The target was a virulence protein from Bacteroidales.

Target sequence: MKREIIHITEDGRIVIPAVHSDKIRMDEAELVGLFNVVAPTLRAAKRRIYKLGILQPFTAEQRIPLKEGYQVVYNLEMIFALAFQINTYPAQQLREYIISRLFQSEKSMVICMMNGNHKSYLKC

Starting nanobody, numbered sequentially along its chain: QVQLQESGGGLVQAGGSLRLSCAASGNTISDLAVGWYRQAPGKEREFVAGIYGGNTLYADSVKGRFTISRDNAKNTVYLQMNSLKPEDTAVYYCAATDTDRLLQYWGQGTQVTVSS

The predicted pose of the binder on its target:
Amino acid sequence: MKREIIHITEDGRIVIPAVHSDKIRMDEAELVGLFNVVAPTLRAAKRRIYKLGILQPFTAEQRIPLKEGYQVVYNLEMIFALAFQINTYPAQQLREYIISRLFQSEKSMVICMMNGNHKSYLKC
Amino acid sequence: QVQLQESGGGLVQAGGSLRLSCAASGNTISDLAVGWYRQAPGKEREFVAGIYGGNTLYADSVKGRFTISRDNAKNTVYLQMNSLKPEDTAVYYCAATDTDRLLQYWGQGTQVTVSS
Repeated sequence: MKREIIHITEDGRIVIPAVHSDKIRMDEAELVGLFNVVAPTLRAAKRRIYKLGILQPFTAEQRIPLKEGYQVVYNLEMIFALAFQINTYPAQQLREYIISRLFQSEKSMVICMMNGNHKSYLKC
Repeated sequence: QVQLQESGGGLVQAGGSLRLSCAASGNTISDLAVGWYRQAPGKEREFVAGIYGGNTLYADSVKGRFTISRDNAKNTVYLQMNSLKPEDTAVYYCAATDTDRLLQYWGQGTQVTVSS
């Protein structure tokens, strides 16, 4: 499976690939590097996200087969959730990017919420 | 450790129903984030439905047809599959995540075959 990551360059810039969001998947070591933390700090943040019910492991995580065994990767939604749980400079930069991206429009944003029942739909 | 045993698979005609069971031992299933996945021949394993605490989630392809539930007294998670289609033919896997330890456990899978 081909995947892209968010990473920090040698000169300290954060690079977000210009790809569809479902292509961005990162493993634990990559997230540790991105957020400039140690693994126990990242794991504590993951536990908080799951315990609060913000995201669920069965949708936030994906198992990728390797030659032997597998690798666990996390989707973009989980990466952003971690950015809001971790207090480091790279996490702050990601949070600021997300906020700035949303508020570049001159028009109000409309978010349509759908009823989870397939037999009824809310018209937006 | 946690062990998961799937059951309830089999052959069923299109339009029929099956109920899959995922029985847990070695931990209390209500403490786990439990998901059903499926893998058809030649395809990647895909998420079907999940339950954790009071929250349930479904893949778009099964919404309205499948229902996930939990019986804490039996330490078991169920997947009720109604209005089955040939496209639902796959090996179905139960997986559970211990969110405290960040450990995931998998069952061996159960075959579901839907004939037209």

All structures and binding effects described here were computed rather than measured and, however plausible, remain predictions.

The first step changed binder Ile51 to Phe and Tyr52 to Asp, both in the CDR2 loop. The predicted interface was far worse than that of the starting design, which remained the template, the best design so far and the basis for the next substitution. Tyr52 had rested against target Gln56 and Phe58, while Ile51 had only grazed Phe58. The variant could not be placed reliably on the target. Trading an aromatic ring for a short, charged side chain probably removed useful packing, although the two substitutions were not tested separately.

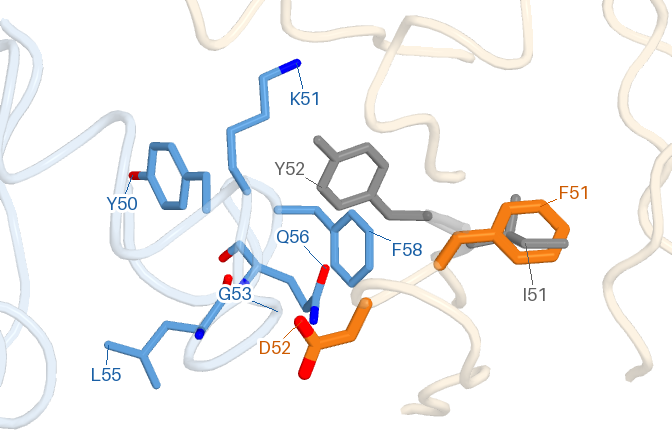
Binder Ile51 to Phe and Tyr52 to Asp are laid onto the earlier pose near target Tyr50, Gln56 and Phe58, with old side chains gray, new ones orange and target residues blue. The close-ups each come from a single predicted structure, whose polar contacts are dashed; only those that persist from model to model count as bonds in the text.

The second step combined Gly50 to Ser with Asn55 to Tyr in the binder's CDR2. Predicted binding after these substitutions was much weaker, and the template was kept. Gly50 had made marginal contact with target Phe58, as had Asn55 with target Gly53 and Gln56. Both replacements added bulk where there may have been little room, but no dependable model of the complex emerged to show which mattered.

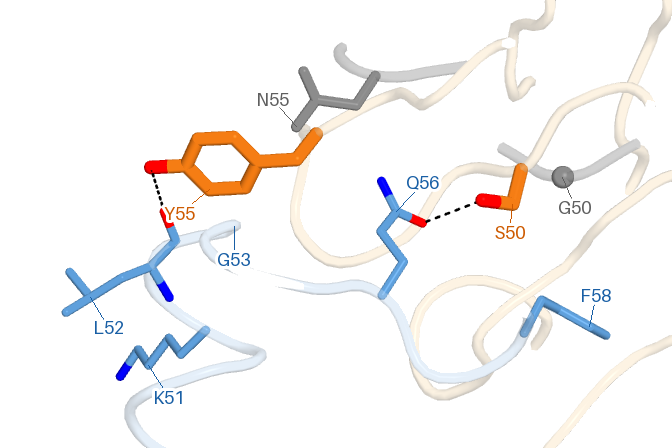
Binder Gly50 to Ser and Asn55 to Tyr are shown with target Gly53, Gln56 and Phe58.

The third step changed binder Gly50 to Ala alone. In predicted binding, this variant fell far short of the template and was set aside. Alanine adds only a methyl group, yet the binder no longer had a well-defined position on the target. Glycine may have left necessary space beside target Phe58, or allowed a backbone shape that other residues adopt less easily.

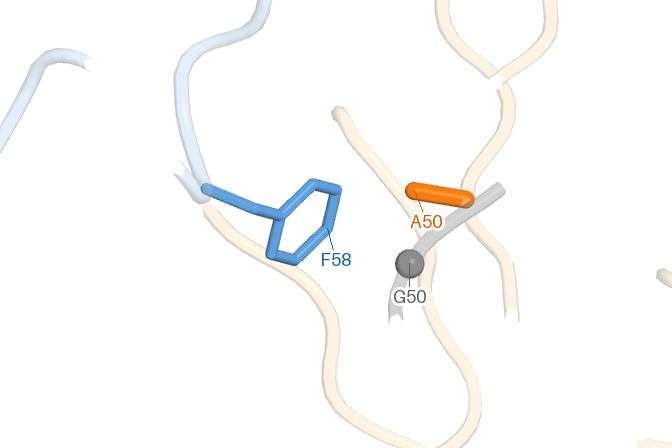
Binder Gly50 to Ala is shown beside target Phe58.

The fourth step changed binder Gly53 to Asp, also in CDR2. Judged by the prediction, this was a gain for binding, and the variant became the template. The glycine had made no consistent contact, whereas the aspartate formed a salt bridge with target Lys51. Elsewhere, the backbone of binder Leu102 gained a hydrogen bond to target Arg63. The benefit plausibly came from giving an unused position a negative side chain within reach of a positive one.

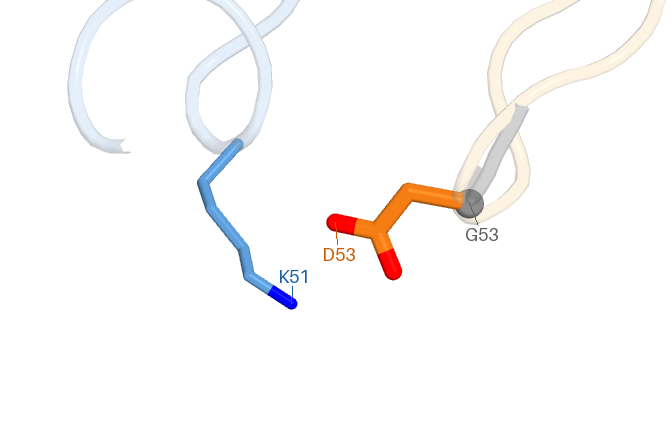
Binder Gly53 to Asp is shown near target Lys51, with the old binder laid onto the new pose.

The fifth step changed binder Asp100 to Tyr in the CDR3 loop. The substitution was predicted to weaken binding greatly and was not retained. Asp100 had formed a salt bridge with target Arg47, which a neutral tyrosine could not reproduce. No reliable bound arrangement was found, so the lost charge pair was a likely cause, though the bulk of the ring may also have contributed.

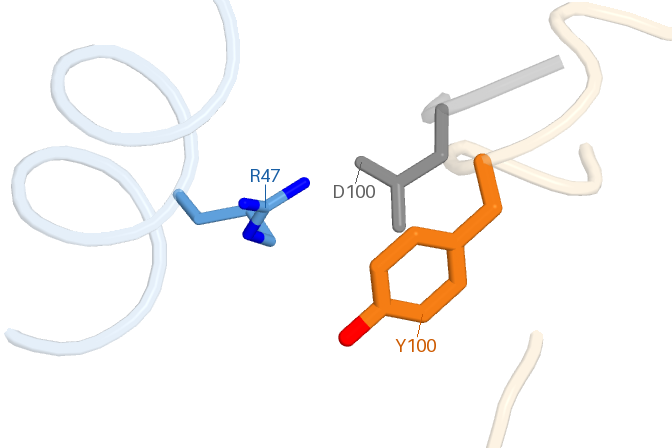
Binder Asp100 to Tyr is laid onto the earlier pose beside target Arg47.

The sixth step paired binder Thr99 to Asp with Asp100 to Trp. The modelled interface was much poorer than that of the template, which stayed in place. Thr99 had lain against target Tyr50 and Pro57, with its backbone hydrogen-bonded to target Lys46. The variant's placement was too uncertain for new contacts to be read. It lacked the charge that had paired with target Arg47 and carried a new one at a position facing largely nonpolar rings, and either change could have been costly.

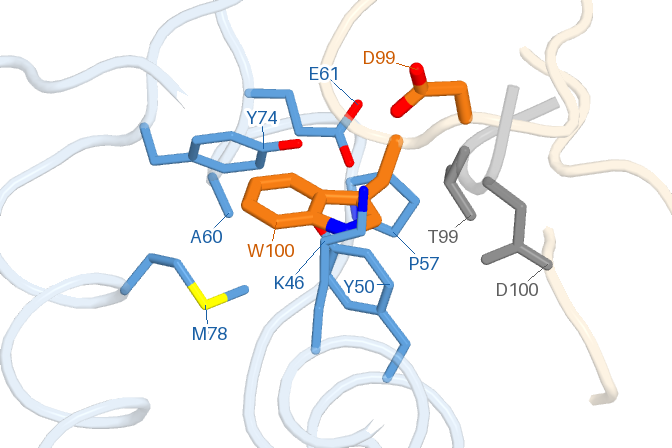
Binder Thr99 to Asp and Asp100 to Trp are laid onto the earlier pose near target Lys46, Tyr50 and Pro57.

The seventh step changed binder Ala33 to Leu in CDR1 and Asn55 to Thr in CDR2. Binding afterward was expected to be far weaker, and neither substitution was carried forward. Ala33 had fitted against target Pro57 and Phe58, and Asn55 against target Gly53. Leucine may have been too large for a space that suited a methyl group, but without a trustworthy complex its effect could not be separated from that of the threonine.

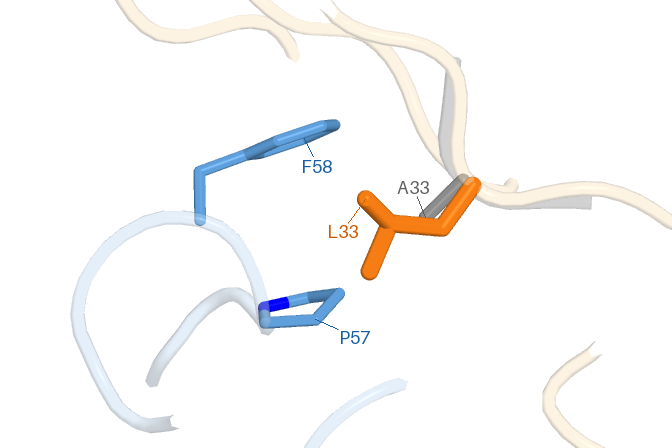
Binder Ala33 to Leu is laid onto the earlier pose beside target Pro57 and Phe58.

The eighth step combined binder Asp53 to Tyr with Thr99 to Val. This variant outperformed the template in predicted binding and replaced it. Position 53 gave up its salt bridge, and the new ring packed against target Tyr50 and Lys51. Val99 kept the backbone hydrogen bond to target Lys46 and the contacts with Tyr50 and Pro57, with a methyl group in place of threonine's hydroxyl. Binder Asn55 also gained hydrogen bonds to the backbone of target Tyr50 and Lys51. The surface around target Tyr50 thus appeared to reward nonpolar packing, although neither substitution could be credited alone.

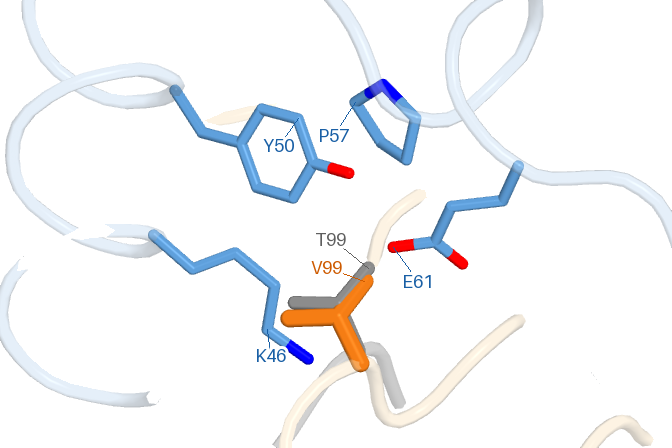
Binder Thr99 to Val is shown with target Lys46, Tyr50, Pro57 and Glu61.

The ninth step changed binder Tyr52 to Lys. On the computed evidence, this was a large loss for binding, and the tyrosine stayed. Its ring had contacted target Tyr50, Pro57 and Phe58. The lysine instead hydrogen-bonded to the backbone of target Tyr50 and lay against Gln56. The binder shifted, losing the packing of its Tyr53 and the bond from its Asn55 to target Tyr50. A flexible, charged chain was apparently a poor substitute for a broad ring among three cyclic side chains.

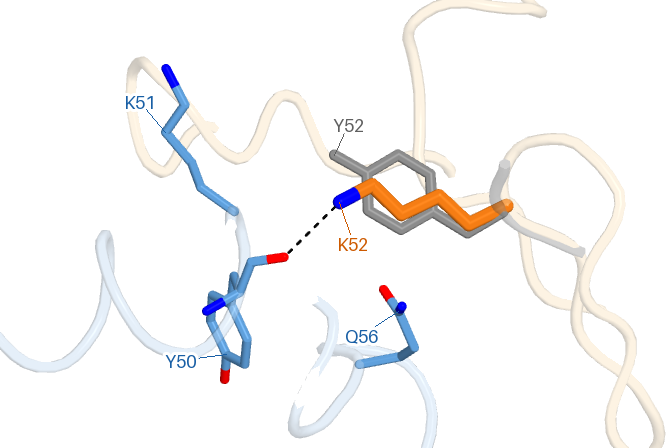
Binder Tyr52 to Lys is shown with target Tyr50, Lys51 and Gln56, with the old binder laid onto the new pose.

The tenth step changed binder Gly35 to Lys and Ile51 to Leu. Together they sharply weakened predicted binding and were discarded. Both original residues had only brushed target Phe58, and the variant gave no convincing complex. A long, charged side chain in place of glycine was the more drastic change and may have crowded that ring, but an effect of the leucine could not be excluded.

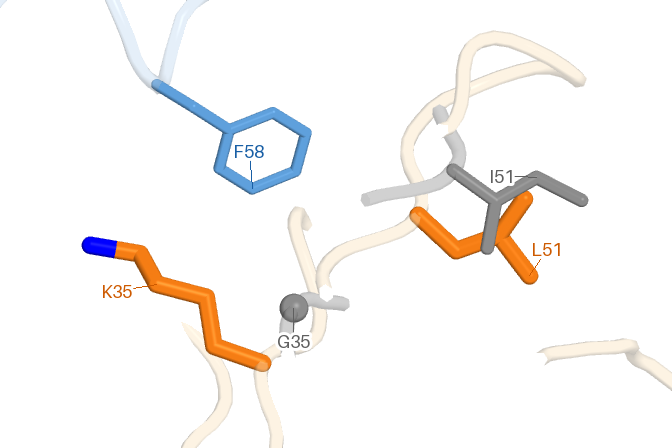
Binder Gly35 to Lys and Ile51 to Leu are shown with target Phe58.

The eleventh step changed binder Thr56 to Lys in CDR2. The predicted interface was about equal to that of the template, which was retained. Threonine and lysine made the same hydrogen bond to target Gln56. Because this bond used the binder's backbone, it probably depended little on the side chain.

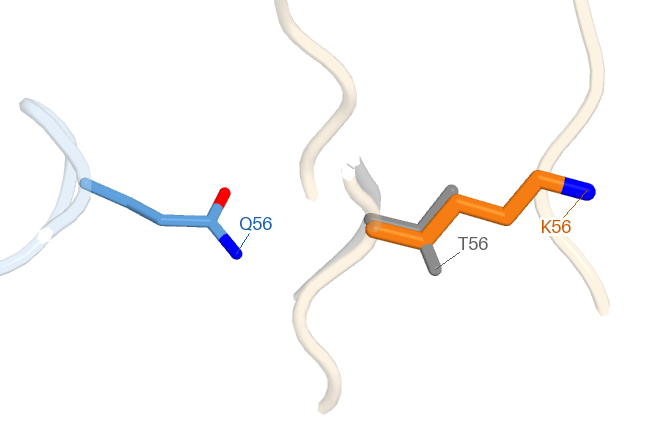
Binder Thr56 to Lys is shown beside target Gln56.

The twelfth step changed binder Thr56 to Glu. Computed binding after this substitution was essentially the same, and the template kept its threonine. The backbone hydrogen bond to target Gln56 again persisted. That opposite charges were both tolerated suggested that this side chain contributed little to the interface.

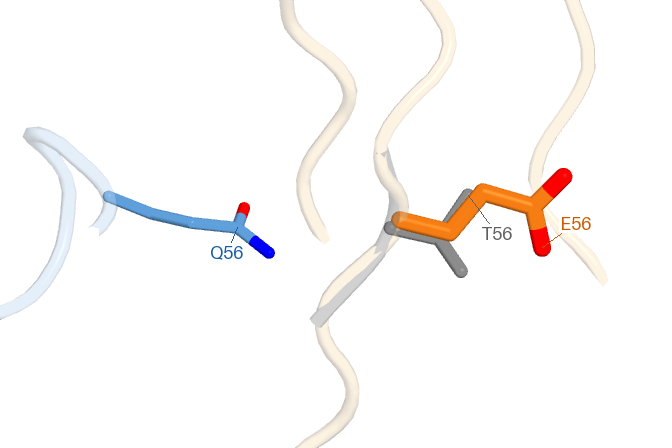
Binder Thr56 to Glu is shown beside target Gln56.

The thirteenth step changed binder Leu102 to Val in CDR3. The variant underperformed the template in modelled binding and was dropped. Both residues packed against target Val72, but only leucine supported the backbone hydrogen bond to target Arg63. Valine is shorter and branches closer to the main chain, so it may have repositioned the loop. Here, unlike at binder position 56, a backbone contact seemed sensitive to the side chain.

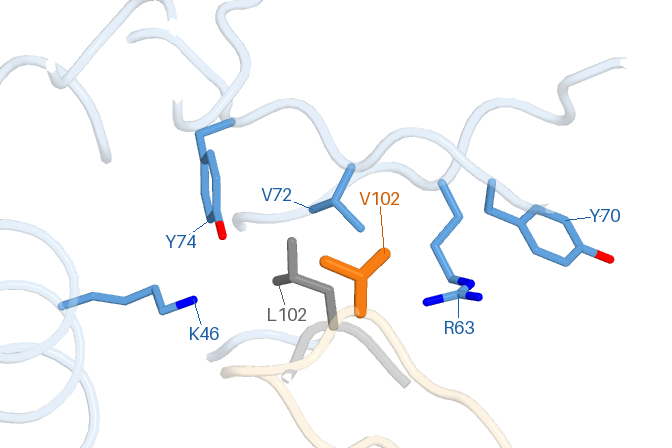
Binder Leu102 to Val is shown with target Arg63, Val72 and nearby residues.

The fourteenth step changed binder Leu103 to Ile. As far as the prediction could tell, this made little difference to binding, and the template was unchanged. Each isomer only skimmed target Arg63, so moving the branch point presumably had little to disturb or improve.

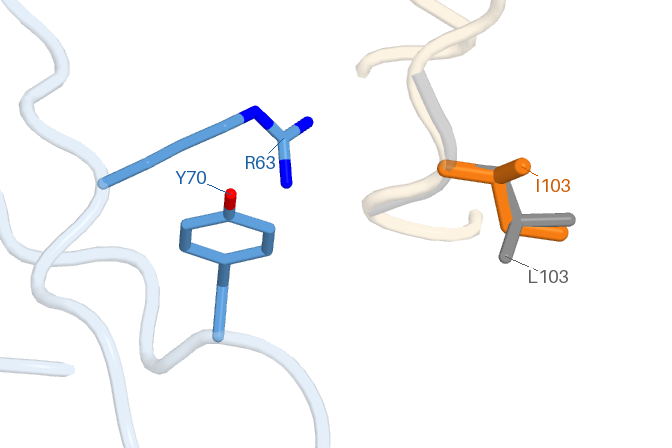
Binder Leu103 to Ile is shown with target Arg63 and Tyr70.

The fifteenth step changed binder Gly35 to Arg. This severely weakened expected binding, and the glycine was kept. Where the template had made light contact with target Phe58, the variant had no settled position. With no accompanying substitution, the result supported the inference from the tenth step that a long, positive side chain did not fit here, though it did not distinguish size from charge.

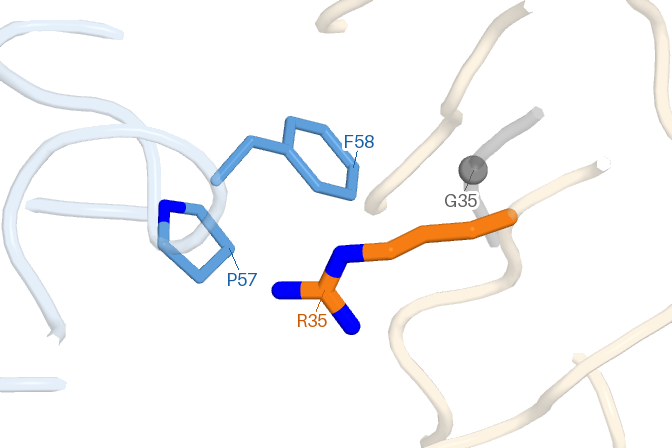
Binder Gly35 to Arg is shown with target Pro57 and Phe58.

The sixteenth step applied binder Gly50 to Ala to the template now carrying Tyr53 and Val99. The computed interface was far worse than the template's, and the substitution was rejected. This time the contacts could be read. Ala50 pressed against target Phe58, which the glycine had scarcely reached, while binder Leu57 left Phe58 for target Gln56. The added methyl group seemed to gain its contact by displacing a more useful one.

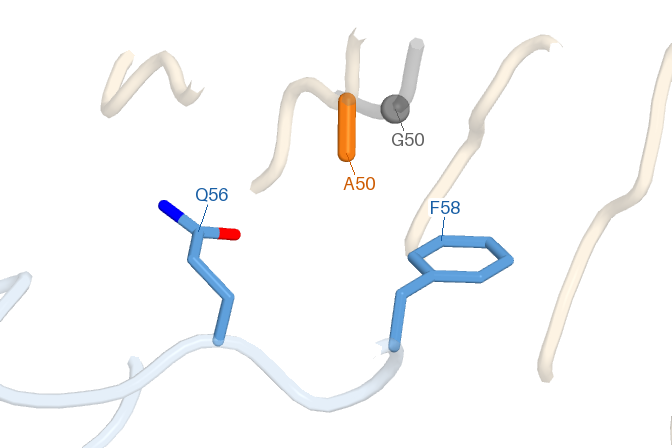
Binder Gly50 to Ala is shown with target Gln56 and Phe58.

The seventeenth step combined binder Tyr53 to Ile with Gln104 to Asp. Predicted binding afterward was much weaker, and the template stood. Ile53 only grazed target Lys51, where tyrosine had packed against both Tyr50 and Lys51. Gln104 had rested on target Arg63; the aspartate formed a salt bridge with it but also approached the like charge of target Glu61.

The binder shifted, bringing its Leu57 against target Thr59, its Thr97 against target Pro57 and its Asp100 into a salt bridge with target Lys51. However, binder Tyr52 lost its packing against target Tyr50 and Pro57, and binder Asn55 its bond to the Tyr50 backbone. The new salt bridges apparently did not make up for the disrupted CDR2 contacts, though either substitution could have caused the shift.

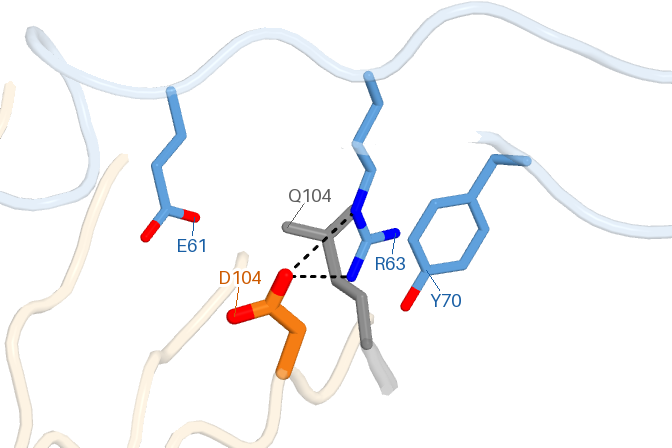
Binder Gln104 to Asp is shown with target Glu61, Arg63 and Tyr70.

The best design overall came from the eighth step and differed from the start by Gly53 to Tyr and Thr99 to Val. Its predicted binding was far better than that of the starting nanobody, and its interface was modelled with moderate confidence.

Final sequence: QVQLQESGGGLVQAGGSLRLSCAASGNTISDLAVGWYRQAPGKEREFVAGIYYGNTLYADSVKGRFTISRDNAKNTVYLQMNSLKPEDTAVYYCAATDVDRLLQYWGQGTQVTVSS

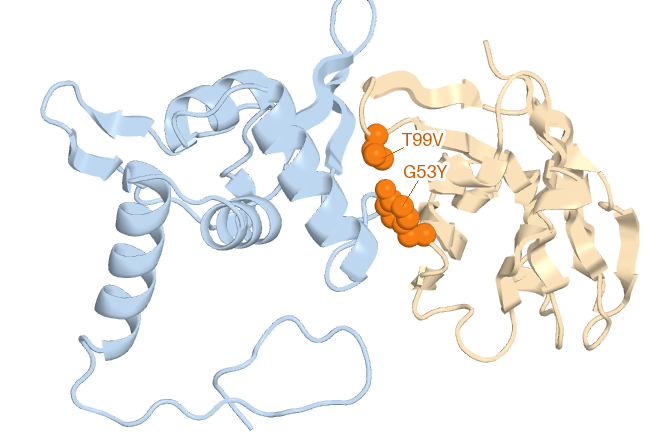
The whole final complex is shown with the target pale blue, the binder pale orange and the substituted binder side chains, Tyr53 and Val99, as orange spheres.

The predictions favored a binder that covered target Tyr50, Pro57 and Phe58 with aromatic and nonpolar side chains. Binder Tyr52 touched all three, while Tyr53 and Val99, favored as a pair, added packing around target Tyr50. Binder Ala33, Phe47 and Leu57 lay against target Phe58, where the glycines at binder positions 35 and 50 appeared to leave needed room. Polar contacts bordered this patch: binder Asn55 bonded to the target backbone, an acidic residue at binder position 100 paired with target Arg47, and leucine at binder position 102 met target Val72 while keeping a backbone bond to Arg63.

The predictions argued against enlarging binder Gly50, putting long, positive side chains at position 35, replacing Tyr52 with a charged residue, exchanging Asp100 for an aromatic one or shortening Leu102. Bulk at position 33 and an acid at position 104 were suspect, but were tested only alongside other substitutions. Binder positions 56 and 103 tolerated the changes tried, with no clear predicted gain.